# Designing a minibinder for a Rhodobacterales metal-binding protein

The starting design is a helical, 79-residue minibinder that lays its first helix against a metal-binding protein from Rhodobacterales.

Target: MTQGAANAPMSKDAQNRLLVCATCERVEGHTARQDCAVLRGALKQAGLSDAIEVDAVSCLGGCVAPVNISLQGQGRATYVFDGLDVKDAQPDIVTLSQKFLALDKGWIEDARPLGDLRNHLRARVPSFEL

Starting design: SLAEQEREFKELFNDIMDIFWELQPPDPKEQAKNQKKIQLIFQNKAEYVAKRKLYKNDPEKFKELLAEMKNFLEELRRQ

The binder's Trp21 nestles among the target's Tyr79, Phe81, Ala111, Leu114, Arg118, Leu121 and Arg124. Around it, binder residues Lys10, Asp18 and Lys45 form salt bridges with the target's Asp116, Arg118 and Asp82, respectively. In the loop after the first helix, Gln24 meets the target's Arg124, and Pro26 rests on its Trp107.

However plausible, all structures and binding effects here are predictions, not measurements. Each design mutates the baseline, meaning the best binder so far.

## 1. Position 42

How does the design with asparagine in place of Phe42 bind, compared with the baseline?

It is predicted to bind more tightly and becomes the baseline. Phenylalanine, on the second helix, only grazes the target's Arg122. Asparagine packs against that residue and hydrogen-bonds to its backbone, which the ring cannot do. A smaller side chain may also simply fit better.

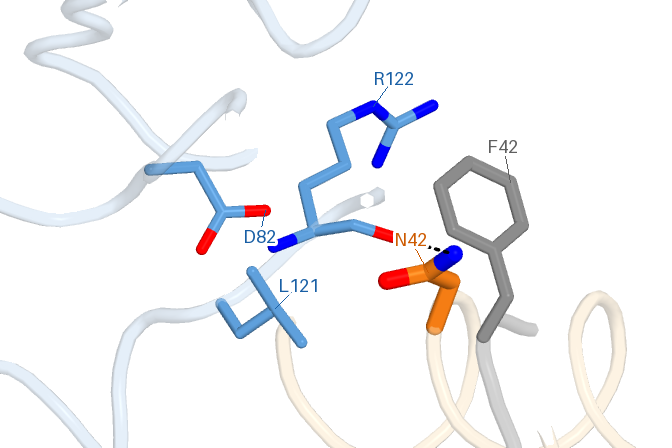
Asparagine in place of Phe42 near the target's Asp82, Leu121 and Arg122, with the old side chain gray, the new one orange and target residues blue. Here and below, any dashes link polar atoms that lie close in one sampled model; only those that persist from model to model count as bonds in the text.

## 2. Positions 17, 24 and 45

Is it a downgrade to put threonine in place of Met17, tyrosine in place of Gln24 and glycine in place of Lys45?

Yes, a large predicted downgrade, with no reliable binding pose. In the baseline, Met17 packs on the target's Asn119, Gln24 hydrogen-bonds to its Arg124, and Lys45 engages its Asp82 and Leu121 backbone. Glycine cannot form a salt bridge and tends to loosen helices, but no single mutation can be blamed.

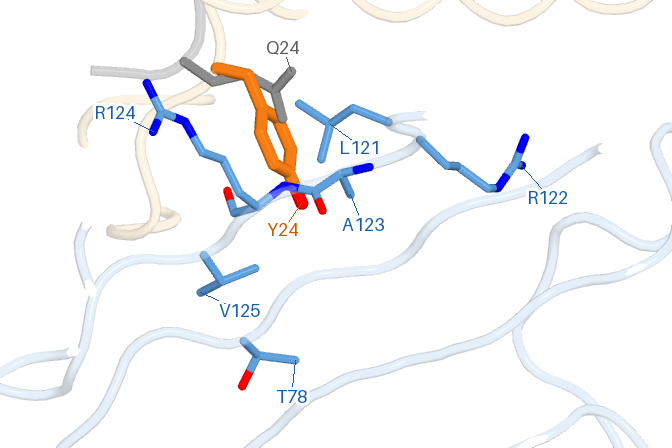
Tyrosine in place of Gln24, laid onto the earlier pose near the target's Arg122, Ala123 and Arg124.

## 3. Position 10

With proline in place of Lys10, is binding stronger or weaker?

Neither; it is predicted to be about equal, and lysine stays. In this baseline Lys10 makes no steady target contact, nor does proline. Proline usually disrupts helices, yet seems tolerated here.

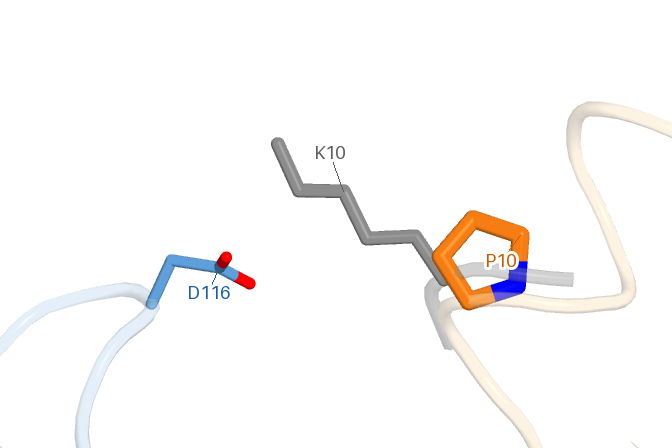
Proline in place of Lys10, with the target's Asp116.

## 4. Position 26

How does valine in place of Pro26 affect binding?

The design is predicted to bind more weakly and is dropped. Proline lies against the target's Trp107, while the valine design has no dependable pose. Proline's ring probably both stiffens the loop and suits the flat aromatic surface.

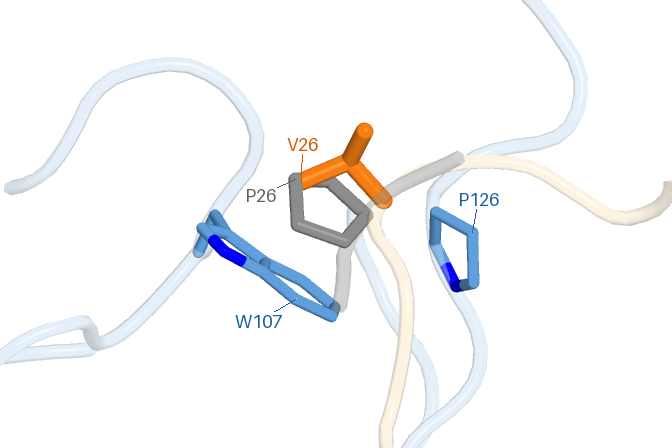
Valine in place of Pro26, with the target's Trp107 and Pro126.

## 5. Position 28

Should tyrosine in place of Pro28 be considered a downgrade?

No, it is a predicted upgrade and is carried forward. Proline, on the second helix, packs on the target's Pro126, whereas tyrosine only brushes it. The contacts do not explain the gain.

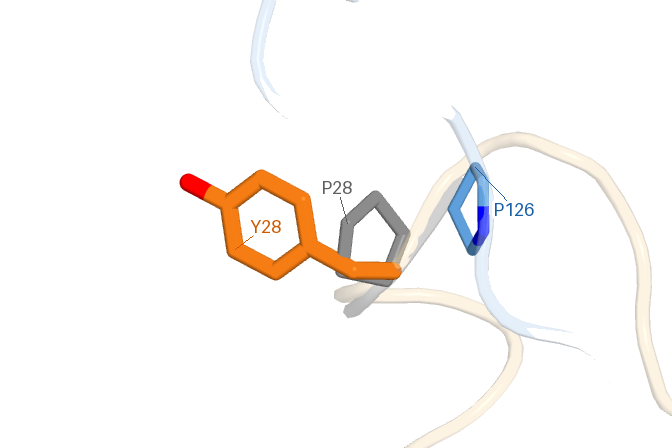
Tyrosine in place of Pro28 beside the target's Pro126.

## 6. Positions 13, 22 and 46

Which word fits methionine in place of Phe13, alanine in place of Glu22 and asparagine in place of Ala46: stronger or weaker?

Stronger, by prediction, and all three are kept. Met13 packs on the target's Asn119 as phenylalanine does, and position 22 stays out of contact. Where Ala46 skims the target's Val64, asparagine also lightly reaches Ala65, Asp82 and Arg122. The binder's Asn14 gains packing on the target's Arg118. The credit belongs to the set.

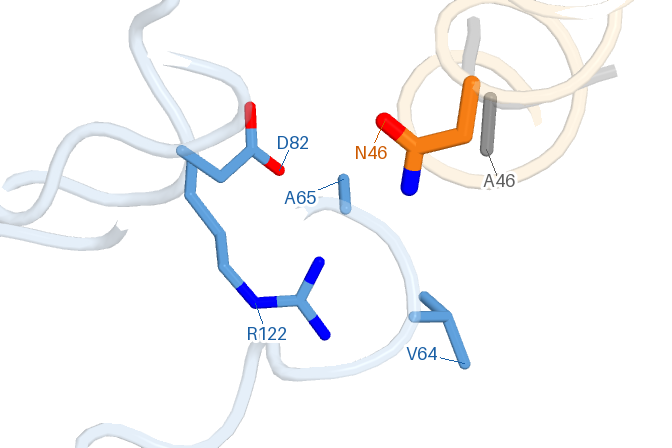
Asparagine in place of Ala46 near the target's Val64, Ala65, Asp82 and Arg122.

## 7. Position 46

How does the design with glutamine in place of Asn46 compare with the baseline?

It is expected to bind about as well, so asparagine stays. The longer amide still grazes the target's Ala65 and Asp82 but leaves Val64 and Arg122. Such light contacts apparently matter little.

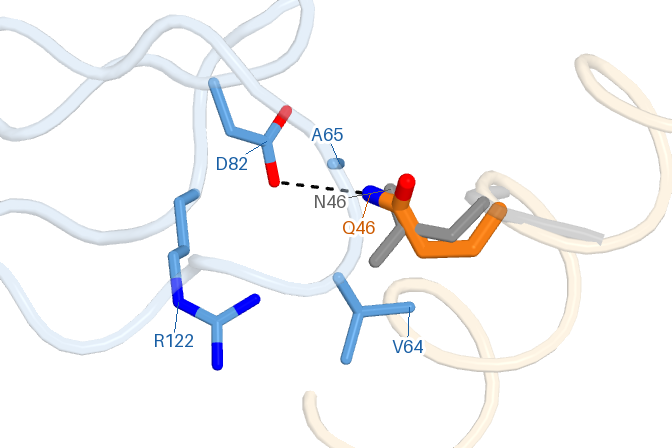
Glutamine in place of Asn46 near the target's Val64, Ala65, Asp82 and Arg122.

## 8. Position 20

Is tyrosine in place of Phe20 a downgrade?

Yes, a predicted downgrade, and it is set aside. Both rings pack on the target's Leu121 and Arg122, and tyrosine adds a hydrogen bond to the Arg122 backbone. However, the binder's Asn42 loses its bond to that backbone, and Lys45 loses its bond to the target's Leu121. The hydroxyl may displace existing partners.

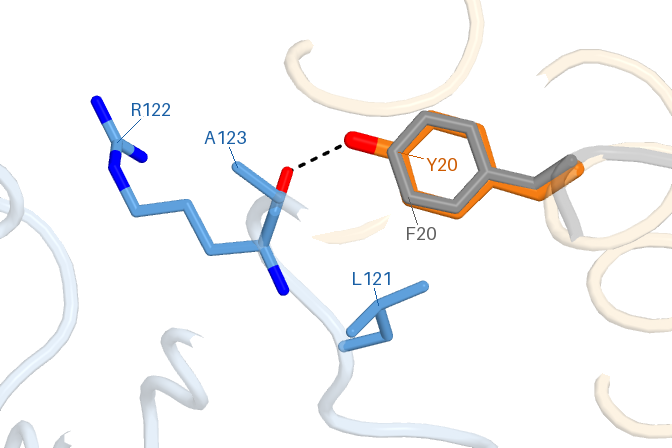
Tyrosine in place of Phe20 beside the target's Leu121, Arg122 and Ala123.

## 9. Positions 24, 25 and 70

Is binding stronger or weaker with serine in place of Gln24, glycine in place of Pro25 and arginine in place of Lys70?

Stronger, as modelled, and this becomes the baseline. Serine gives up glutamine's bond to the target's Arg124 backbone, but retains the packing and the bond made by its own backbone. Gly25 lightly touches the target's Pro126 as well as Trp107, and the binder's Asn42 gains packing on the target's Arg122. Position 70, on the third helix, makes no steady contact. A more pliable loop may help, though this design cannot separate the mutations.

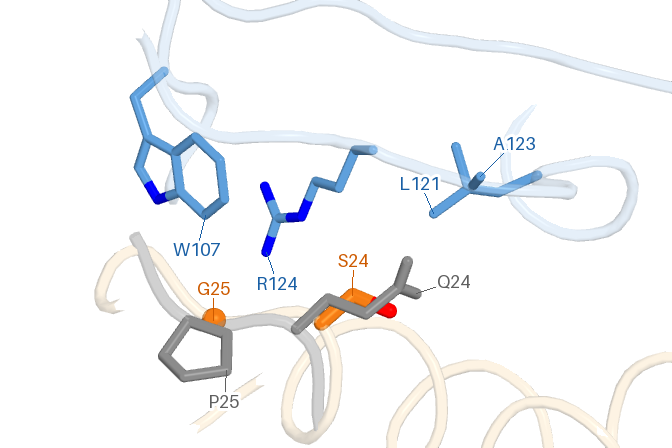
Serine in place of Gln24 and glycine in place of Pro25, near the target's Trp107 and Arg124.

## 10. Positions 20, 31 and 42

What happens to binding with aspartate in place of Phe20, glutamate in place of Gln31 and aspartate in place of Asn42?

It is predicted to weaken greatly, leaving no trustworthy pose, and the baseline stands. Phe20 covers the target's Leu121 and Arg122, while Gln31 and Asn42 hydrogen-bond to the backbone of its Arg124 and Arg122. Acids might seem suited to arginines, but carboxylates cannot donate hydrogen bonds to a backbone and are costly to bury. Any of the three could contribute.

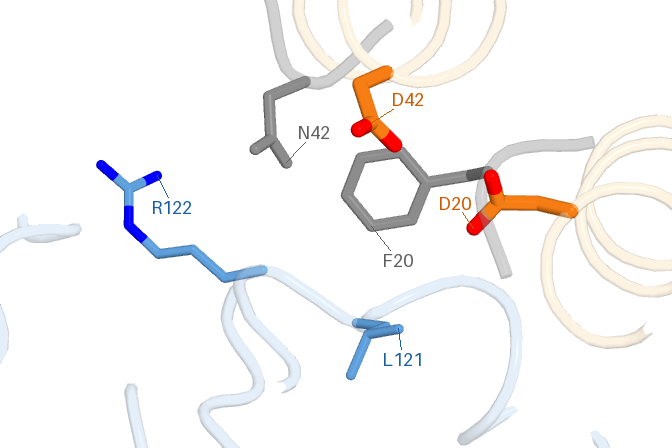
Aspartate in place of both Phe20 and Asn42, with the target's Leu121 and Arg122.

## 11. Position 26

Does phenylalanine in place of Pro26 count as a downgrade?

Yes, a large one by prediction, so proline stays. Phenylalanine loses the packing on the target's Trp107 and finds no steady substitute. The binder's Trp21 and Lys45 gain packing, but Asn14 slips off the target's Arg118 and Gln31 loses its backbone bond. As with valine, hydrophobicity alone seems unable to replace proline's shape.

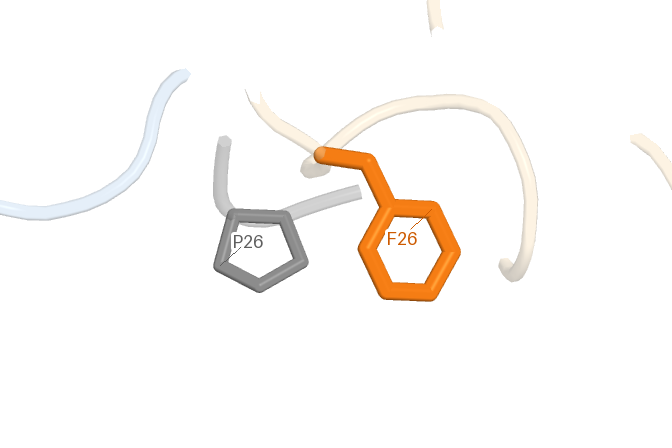
Phenylalanine in place of Pro26, with the old binder laid onto the new pose and no target residue close enough to draw.

## 12. Positions 25 and 28

Do tryptophan in place of Gly25 and methionine in place of Tyr28 make binding stronger or weaker?

Much weaker, by prediction, and neither is kept. Tryptophan packs on the target's Pro126 but leaves Trp107, and Met28 loses tyrosine's light touch on Pro126. Although the binder's Lys45 gains packing, Lys10 loses its salt bridge and Gln31 its backbone bond. Bulk in the loop may shift the binder, but the two effects are entangled.

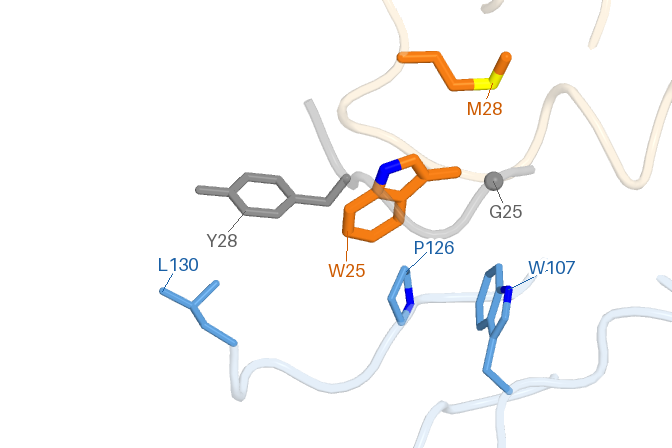
Tryptophan in place of Gly25 and methionine in place of Tyr28, near the target's Trp107, Pro126 and Leu130.

## 13. Positions 10, 24 and 42

How does the design fare with arginine in place of Lys10, valine in place of Ser24 and leucine in place of Asn42?

It is predicted to bind much like the baseline, which stays. Arginine preserves the salt bridge to the target's Asp116, and valine the contacts with its Arg124. Leucine packs on the target's Arg122 without asparagine's hydrogen bond. The binder's Lys45 also loses its backbone bond, while Tyr28 gains packing on the target's Val125. Gains and losses may cancel.

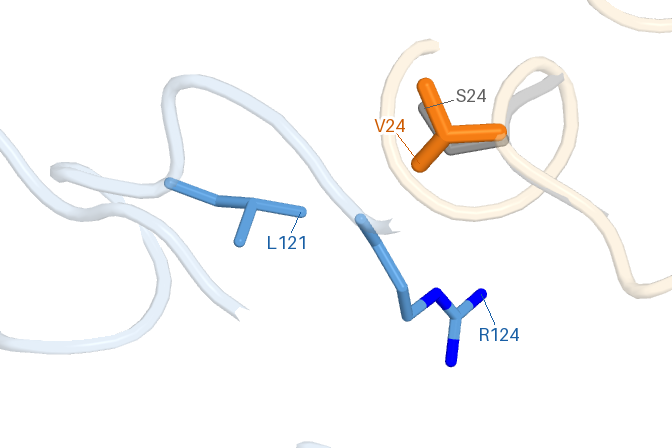
Valine in place of Ser24 near the target's Leu121 and Arg124.

## 14. Position 25

Is proline in place of Gly25 a downgrade?

Yes, a predicted downgrade, so glycine stays. Proline packs on the target's Pro126 but no longer brushes Trp107. The binder's Lys45 and Asn46 gain contacts, while Lys10 and Asn14 lose their hold on the target's Asp116, Arg118 and Asn119. This single reversal suggests that glycine's small size or flexibility helps seat the first helix.

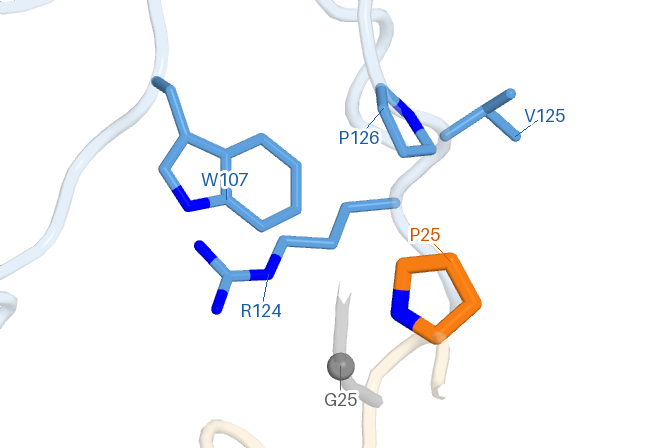
Proline in place of Gly25 near the target's Trp107, Arg124 and Pro126, with the old binder laid onto the new pose.

## 15. Positions 21, 28 and 45

Which describes leucine in place of Trp21, tryptophan in place of Tyr28 and valine in place of Lys45: stronger or weaker?

Far weaker, as computed, with no convincing pose; the design is discarded. Trp21 fills a largely hydrophobic pocket and hydrogen-bonds to the target's Arg118 backbone, while leucine is smaller and lacks a side-chain donor. Valine cannot replace Lys45's salt bridge, and Tyr28 has only a light contact to lose. The first two losses are plausible causes, though neither is isolated.

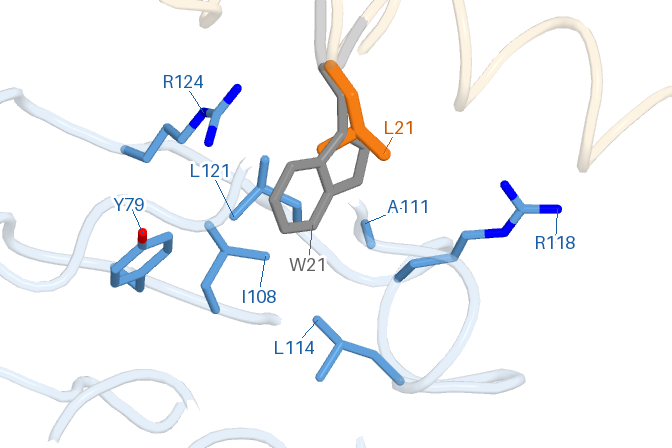
Leucine in place of Trp21, laid onto the earlier pose among the target's Tyr79, Ala111, Leu114, Arg118, Leu121 and Arg124.

## 16. Positions 37 and 49

How do isoleucine in place of Lys37 and alanine in place of Val49 affect binding?

The design is predicted to bind more tightly, and both are carried forward. Neither second-helix position steadily touches the target, before or after. The binder's Lys45 gains packing on the target's His120, but so it does in some weaker designs, leaving the gain unexplained.

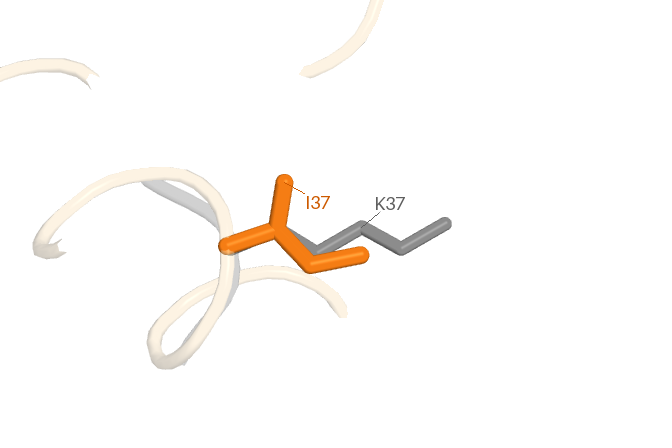
Isoleucine in place of Lys37, with no target residue close enough to draw.

## 17. Position 6

Should glutamine in place of Glu6 be considered a downgrade?

No, it is predicted to be a lateral move, and glutamate stays. This first-helix position has no steady target contact either way, so its charge probably matters little.

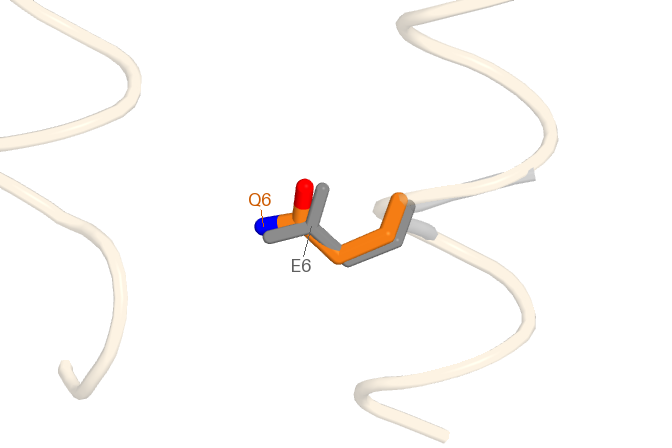
Glutamine in place of Glu6, with no target residue close enough to draw.

## 18. Position 20

With methionine in place of Phe20, is binding stronger or weaker?

Stronger, by prediction, and the mutation is kept. Methionine retains the packing on the target's Leu121 and Arg122. The binder's Met17 now also packs on that leucine, and Trp21 on the target's Phe81. A flexible, nonpolar side chain may let its neighbors settle closer than either ring does.

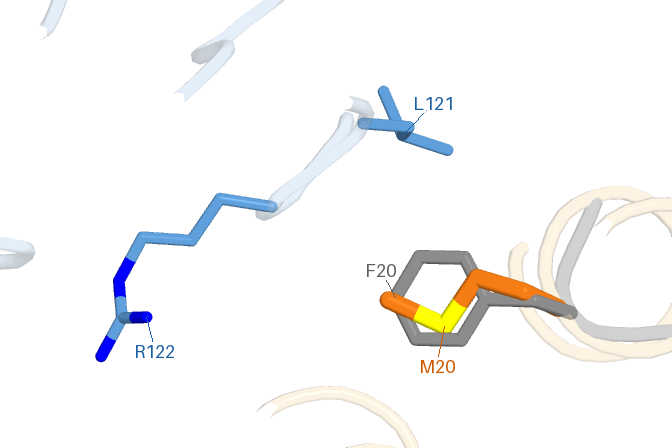
Methionine in place of Phe20 beside the target's Leu121 and Arg122.

## The final design

Design 18 is the best overall, with a confidently modelled interface and far better predicted binding than the start.

Final design: SLAEQEREFKELMNDIMDIMWALSGPDYKEQAKNQKIIQLINQNKNEYAAKRKLYKNDPEKFKELLAEMRNFLEELRRQ

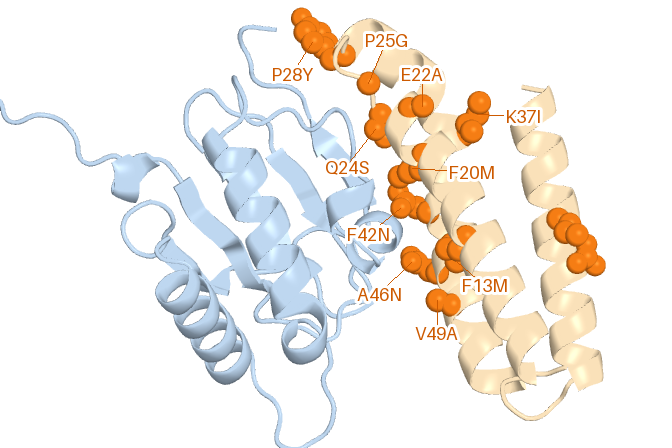
The final complex, with the target pale blue, the binder pale orange and side chains that differ from the start as orange spheres.

## What this target wants

The predictions favor an interface centered on the binder's Trp21, in the pocket around the target's Tyr79, Phe81, Leu114 and Leu121, although this tryptophan is never mutated alone. Beside it, they prefer flexible, nonpolar methionine at position 20 to phenylalanine, and phenylalanine to tyrosine. In the loop they favor glycine at 25 and proline at 26, against the target's Trp107. Just beyond, tyrosine outdoes proline at 28.

The target's backbone at Leu121, Arg122 and Arg124 takes hydrogen bonds from the binder's Lys45, Asn42 and Gln31, though leucine at 42 is tolerated alongside other mutations. Positive side chains at binder positions 10 and 45 meet the target's Asp116 and Asp82, and the binder's Asp18 meets its Arg118. Position 10 appears forgiving.

The predictions argue against replacing Pro26 or restoring proline at 25. On the evidence of combined mutations only, they also discourage bulk at 25, acids at 20, 31 and 42, and the loss of Trp21 or Lys45.